Side-chain swaps in a minibinder against an HK97 gp10 family phage protein

A proline sits in a loop just ahead of a helix on the target, an HK97 gp10 family phage protein from bacteria. Its ring marks one end of the site covered by an 89-residue helical minibinder.

The target sequence is: MEIVRYRPGEAVRWLRTEADALSKGAKDHGREAVQSGDFKQRIGKAATAAAEMGKGAYTRLLHERAQASEYVLQEDRLDIVEPGRIKTVLYSSIKAIQMRSDRAIVVLESGTFLIRPFAHLTAGRVKVPIGWSRNGTEVPFELLVEELAARADVRLEEV

The starting binder is: SDEFFEDMKKVIVLALEGKDQEFLEFLHEKYGDSKKKRFILIDAFIVVKKTPNAEREEIRKEFEKLYKEHGLDEKMFDELFYFFVERIQ

Computed backbone of the complex, before any changes:
């Protein structure tokens, strides 16, 4: 089985561009982002609102943490890589995966954990759904979850 | 079978049209319990995403990898390859 690396997609770099461009009208752009139908447009408006809530430092932090985060599908395990930390989950230990809105709940014999876009980056008020890179190919985040379910030989449950 | 082969073609079309969410829903609903077929359909989706503007030789190499990795029938490989090439012209 090929080793597969999911990293934040190249679209994460526009978060910085949007943050830098946002110096005014944050409240207006935040309102526009909630009302926008286009996925990329909503991301841009949300990033703009986040930058305007401060000095842009929050969005810069999101960008830096996203750049450092990986989900690695190994032959027998998932590695969740963060700065200074790696969490390992054997496929054989996964009993179920439940998909809710913007996150997946991975059920183990002894507990659960969450996989979500920027779960490590959502400590603040802004959730920015961005594309992911699978071994260099831009894909939706949900493909990671479907691929994990296939490797763990479980059906992805909708809840 | 003929149904699965048609579904592989459907996945190629969904990927070419950028209908990623429809692909994910289709995969989940129809093949959520089928480990091997999920892998094949995911890899077919990835082949299309890798080669949107690739030359014919590069596309052929990617489809050949798909065929070899999953033990697909050689006729199926040829038919899927030409199906894909026909749609990107």
């Amino acid at each position: 089985m090929e080793i597969v690396r999911y990293r934040p997609g190249e679209a994460v770099r526009w978060l910085r561009t949007e943050a830098d461009a946002l110096s005014k009208g944050a409240k207006d752009h935040g309102r526009e982002a909630v009302q926008s139908g286009d996925f990329k447009q909503r991301i841009g408006k949300a990033a703009t609102a986040a930058a305007e809530m401060g000095k842009g430092a929050y969005t810069r932090l999101l960008h830096e943490r996203a750049q450092a985060s990986e989900y690695v599908l190994q032959e027998d395990r998932l590695d969740i890589v963060e700065p200074g930390r790696i969490k390992t989950v054997l496929y054989s230990s996964i009993k179920a995966i439940q998909m809710r809105s913007d996150r997946a709940i991975v059920v183990l014999e002894s507990g659960t954990f969450l996989i979500r876009p920027f779960a490590h980056l959502t400590a603040g008020r802004v959730k920015v759904p961005i594309g992911w890179s699978r071994n260099g190919t831009e894909v939706p985040f949900e493909l990671l979850v479907e691929e994990l379910a296939a490797r763990a030989d479980v059906r992805l449950e909708e809840v | 079978s003929d149904e699965f082969f048609e579904d592989m073609k459907k996945v190629i079309v969904l990927a070419l049209e950028g209908k990623d969410q429809e692909f994910l829903e289709f995969l989940h609903e129809k093949y959520g319990d089928s480990k091997k077929k999920r892998f094949i359909l995911i890899d077919a989706f990835i082949v299309v995403k890798k080669t949107p503007n690739a030359e014919r030789e590069e596309i052929r190499k990617e489809f050949e990898k798909l065929y070899k990795e999953h033990g697909l029938d050689e006729k199926m490989f040829d038919e899927l390859f030409y199906f894909f090439v026909e749609r990107i012209q």

The proline is P140, and the site runs from it along the target helix bearing E142 to R151, then into a loop bearing D153 to E158. The binder meets this surface mainly with helices 2 and 3. All structures and binding effects here are computed, and none has been tested by experiment. Each mutant is compared with the parent, the best design up to that point.

The first mutant combines Q21M and L24F in binder helix 2 and is predicted to bind better. L24 rests against target P140, E142 and L143, and the larger phenylalanine keeps these neighbors while reaching E146. Position 21 only grazes the target before and after, and binder I42 loses contact with L143. Broader coverage by the ring is a plausible cause, although this pair alone cannot separate the swaps. Both pass into the new parent.

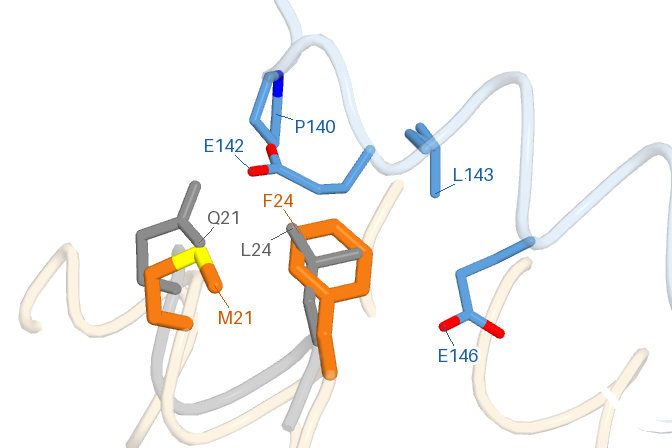
Q21M and L24F beside target P140, E142, L143 and E146, with old side chains in gray, new ones in orange and target residues in blue. These views use one predicted model apiece and draw its polar contacts as dashes; only those that persist from model to model count as bonds in the text.

R38F, in helix 3, is predicted to destabilize the complex greatly. The arginine lies against target A150 and donates a hydrogen bond to the backbone of V154. Phenylalanine cannot make that bond, which may explain the loss, but the mutant has no reliable placement on the target. R38 stays.

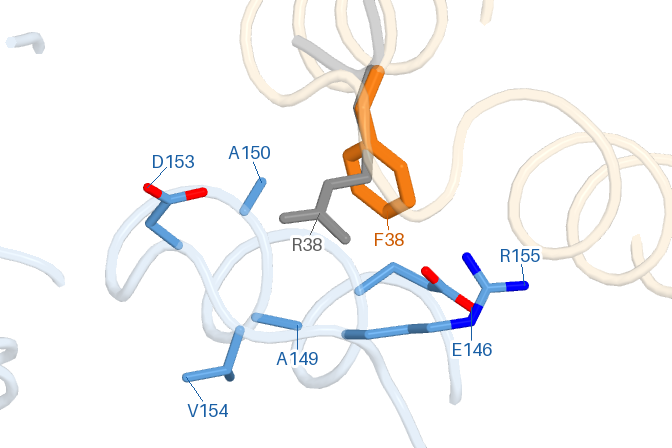
R38F laid onto the parent's pose, near target A150, D153 and V154.

With H28R in helix 2, the binder is predicted to bind better. Arginine preserves the histidine's contact with target L156 and its backbone hydrogen bond with R155. It also lies along E146 and forms salt bridges with E146 and E158, suggesting that a long, positive side chain suits this acidic patch. This mutant becomes the parent.

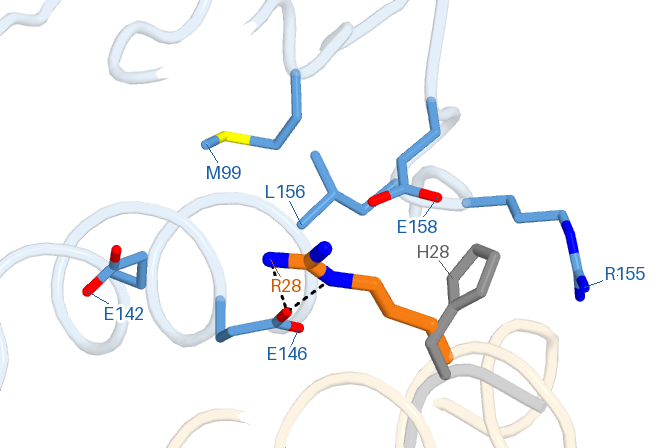
H28R among target E146, R155, L156 and E158.

The swap R28L is predicted to make binding far worse. Leucine is shorter and uncharged, so it cannot sustain the salt bridges to target E146 and E158. Their loss is a likely cause, though the modeled complex is too uncertain to show new contacts. The parent keeps R28.

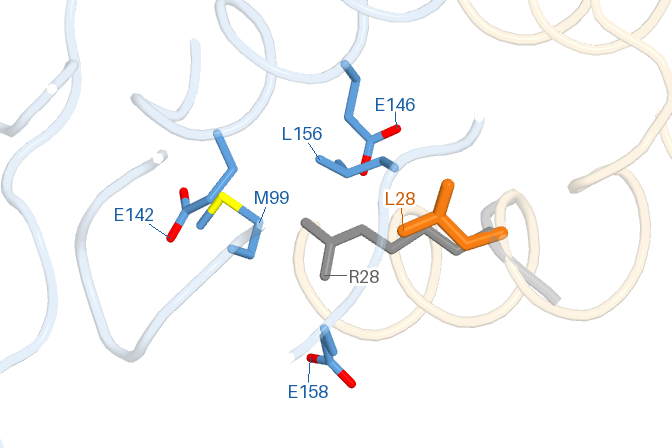
R28L laid onto the parent's pose, near target E146, L156 and E158.

R28F is predicted to bind far worse as well, again without a trustworthy arrangement of the chains. An aromatic ring offers bulk but no polar partner for the target's glutamates. Since histidine is workable and arginine better, position 28 appears to need polarity, preferably with positive charge. The swap is dropped.

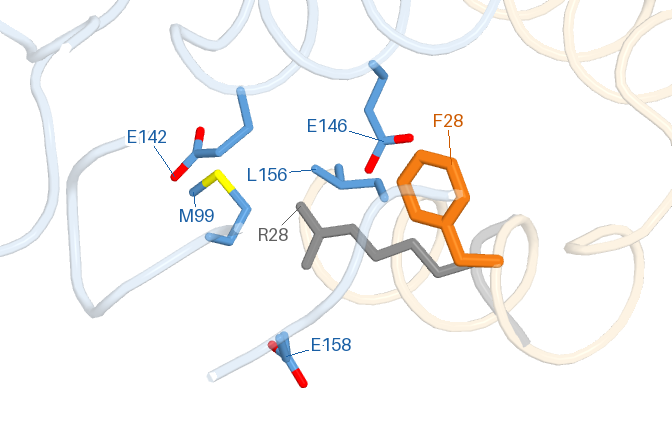
R28F laid onto the parent's pose, near target E142, E146 and E158.

In helix 3, F39L is predicted to stabilize the complex greatly. Phenylalanine touches target M1, A150 and R151, whereas leucine touches only A150. Elsewhere, binder K35 gains packing and a hydrogen bond to the backbone at R151, I42 regains L143, and R38 gives up a salt bridge with D153. The smaller side chain may let the whole helix settle more comfortably. L39 joins the parent.

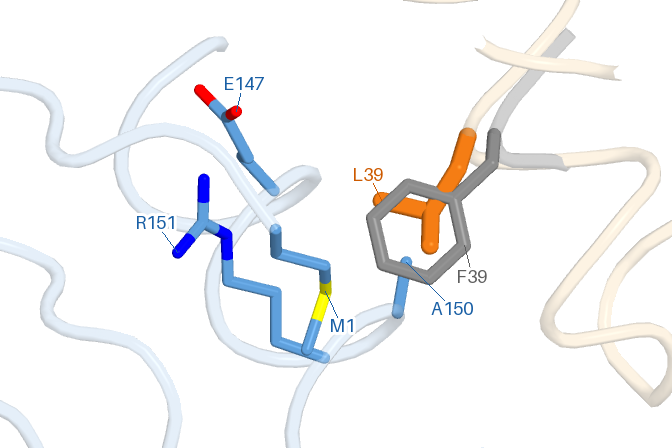
F39L beside target M1, E147, A150 and R151.

K36R, also in helix 3, leaves predicted binding about the same. Neither lysine nor arginine makes a lasting contact with the target here, and the charge is conserved. The parent is retained.

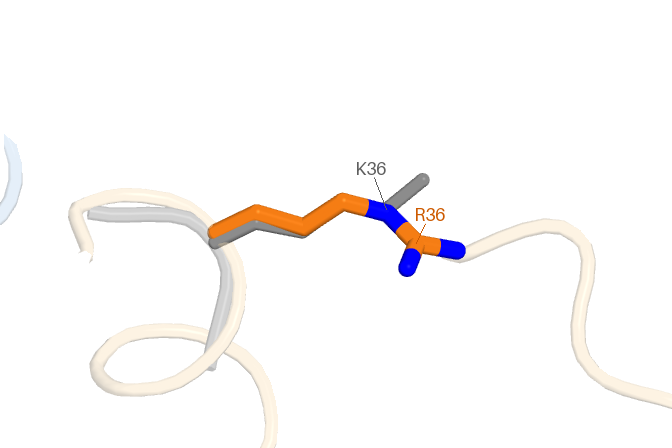
K36R, with no target residue close enough to be drawn.

Next door, K35R is predicted to bind about as well as the parent. Both side chains touch target D153 and donate a hydrogen bond to the backbone of R151. Arginine trades packing against R151 for M1, and binder R38 recovers its salt bridge with D153. Either long, basic residue seems to serve, and K35 stays.

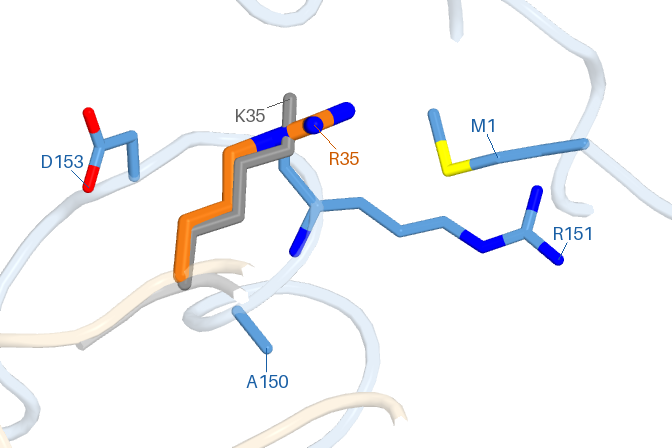
K35R beside target M1, A150, R151 and D153.

K65H, in helix 4, has little effect on predicted stability. The lysine's salt bridge with target E2 gives way to a glancing contact. Ion pairs at the edge of an interface often contribute little because water competes for both partners, which may be the case here. The swap is not kept.

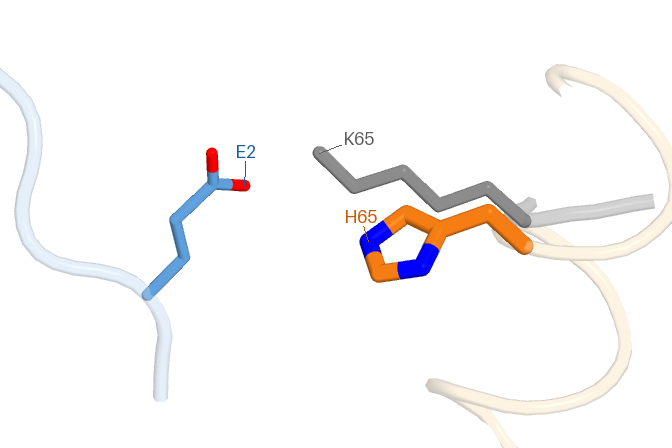
K65H beside target E2.

The helix 3 double mutant carrying K35Q and R38A is predicted to bind far worse. Q35 touches target A150 and D153 but lacks the lysine's hydrogen bond to the R151 backbone. A38 loses the bond to the V154 backbone and scarcely reaches A150, while binder L27 loses contact with E146. The result fits a need for these hydrogen bonds, but neither swap can be blamed alone. Both are discarded.

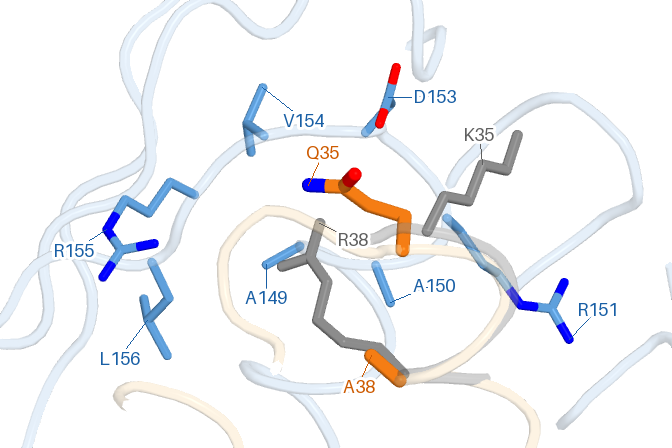
K35Q and R38A near target A150, R151, D153 and V154.

D43P is predicted to destabilize the complex severely. The aspartate sits near target E147, so removing its negative charge might seem helpful. Proline, however, lacks the amide hydrogen that a helix relies on and probably distorts helix 3. No dependable complex emerges to confirm this, and D43 remains.

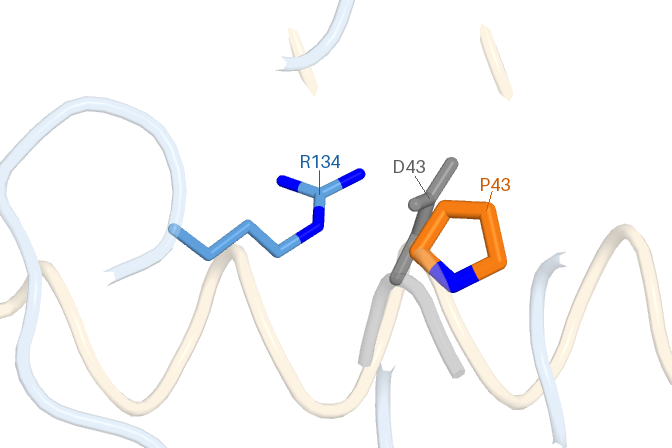
D43P with target R134.

Back in helix 2, M21F leaves predicted binding essentially unchanged. Methionine only brushes target E142, and phenylalanine finds no consistent partner, so the added bulk apparently goes unused. M21 stays.

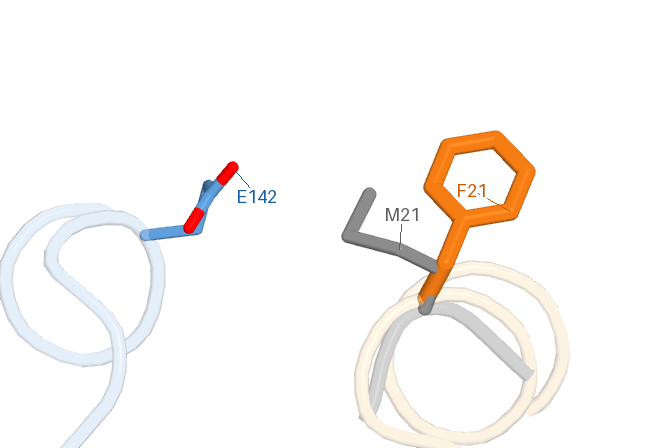
M21F with target E142.

M21Q restores the starting residue and is predicted to be neutral. Glutamine forms a hydrogen bond with target E142 in place of methionine's faint contact, without evident benefit. This indifference suggests that L24F supplies the gain in the first mutant. The parent is unchanged.

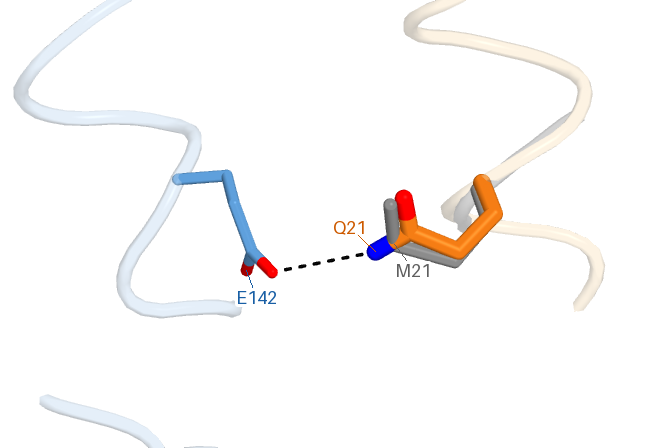
M21Q with target E142.

The charge reversal E29R, in helix 2, is predicted to bind much like the parent. Either residue merely skims target R155, probably too lightly for its charge to matter. The salt bridge from binder R38 to D153 reappears, again with no advantage, and E29 is kept.

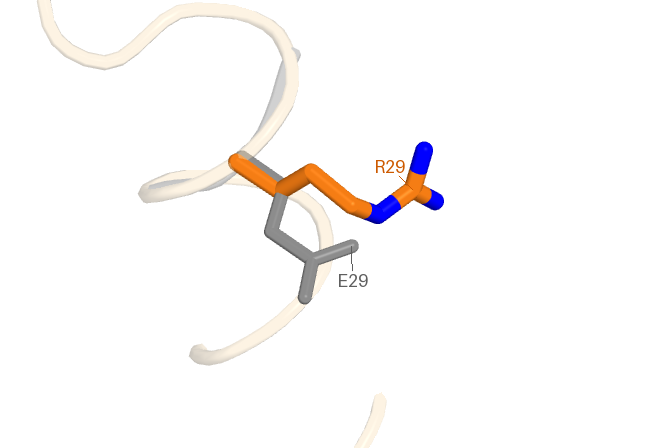
E29R, with no target residue close enough to be drawn.

Together, R38D and I42N in helix 3 are predicted to destabilize the complex greatly. Aspartate cannot replace arginine as a donor to the target's V154 backbone, and it brings negative charge toward D153. Asparagine puts a polar group where isoleucine packs against L143, E146 and E147. Either could be harmful, and the mutant cannot be placed reliably enough to say more. Neither is carried forward.

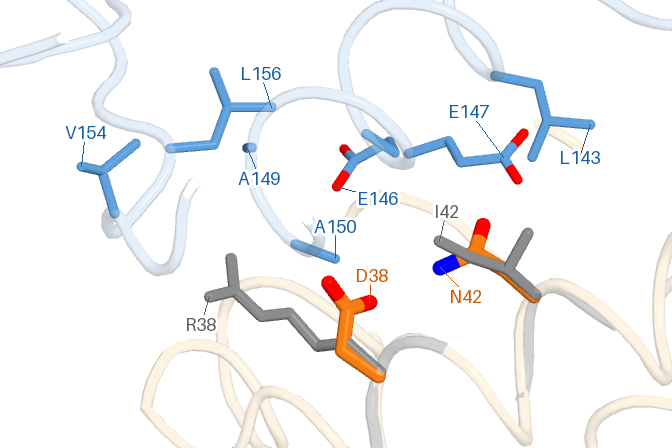
R38D and I42N laid onto the parent's pose, near target L143, E146, E147, A150 and V154.

The conservative swap I42V is predicted to bind worse. Valine, one carbon smaller, still touches target L143 but no longer reaches E146 or E147. Binder R38 regains its salt bridge with D153, which apparently does not make up for the lost packing. I42 stays.

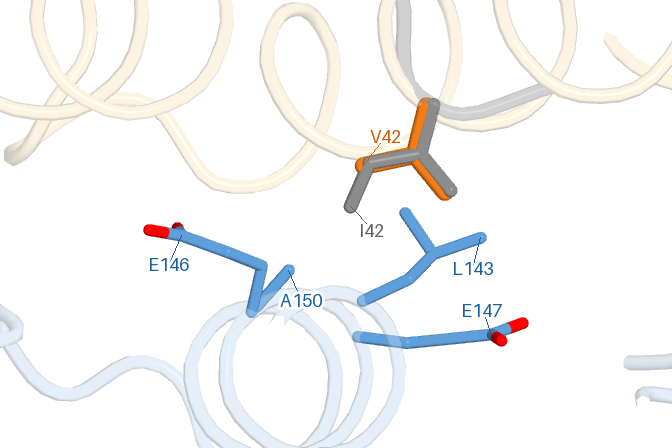
I42V beside target L143, E146, E147 and A150.

The best design overall carries Q21M, L24F, H28R and F39L. It is predicted to bind far better than the start, and its interface is modeled with confidence.

Its sequence is: SDEFFEDMKKVIVLALEGKDMEFFEFLREKYGDSKKKRLILIDAFIVVKKTPNAEREEIRKEFEKLYKEHGLDEKMFDELFYFFVERIQ

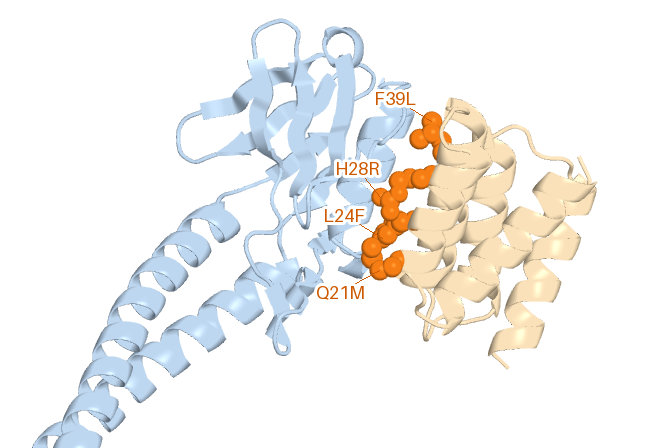
The whole final complex, with the target in pale blue, the binder in pale orange and the side chains that differ from the start as orange spheres.

Against this target, the predictions favor a nonpolar center flanked by long, basic side chains. Binder F24, I42, F45 and I46 cover the surface around target P140 and L143, with an aromatic ring apparently preferred at 24 and isoleucine preferred to valine at 42. At 39, beside target A150, leucine does much better than the bulkier phenylalanine. Position 28 favors arginine to pair with target E146 and E158, while R38 and a lysine or arginine at 35 donate hydrogen bonds to the target backbone at V154 and R151, respectively.

Binder positions 21, 29, 36 and 65 tolerate the swaps tried. The predictions argue against hydrophobic residues at 28, replacing the arginine at 38, shortening the side chain at 42 and putting proline within helix 3.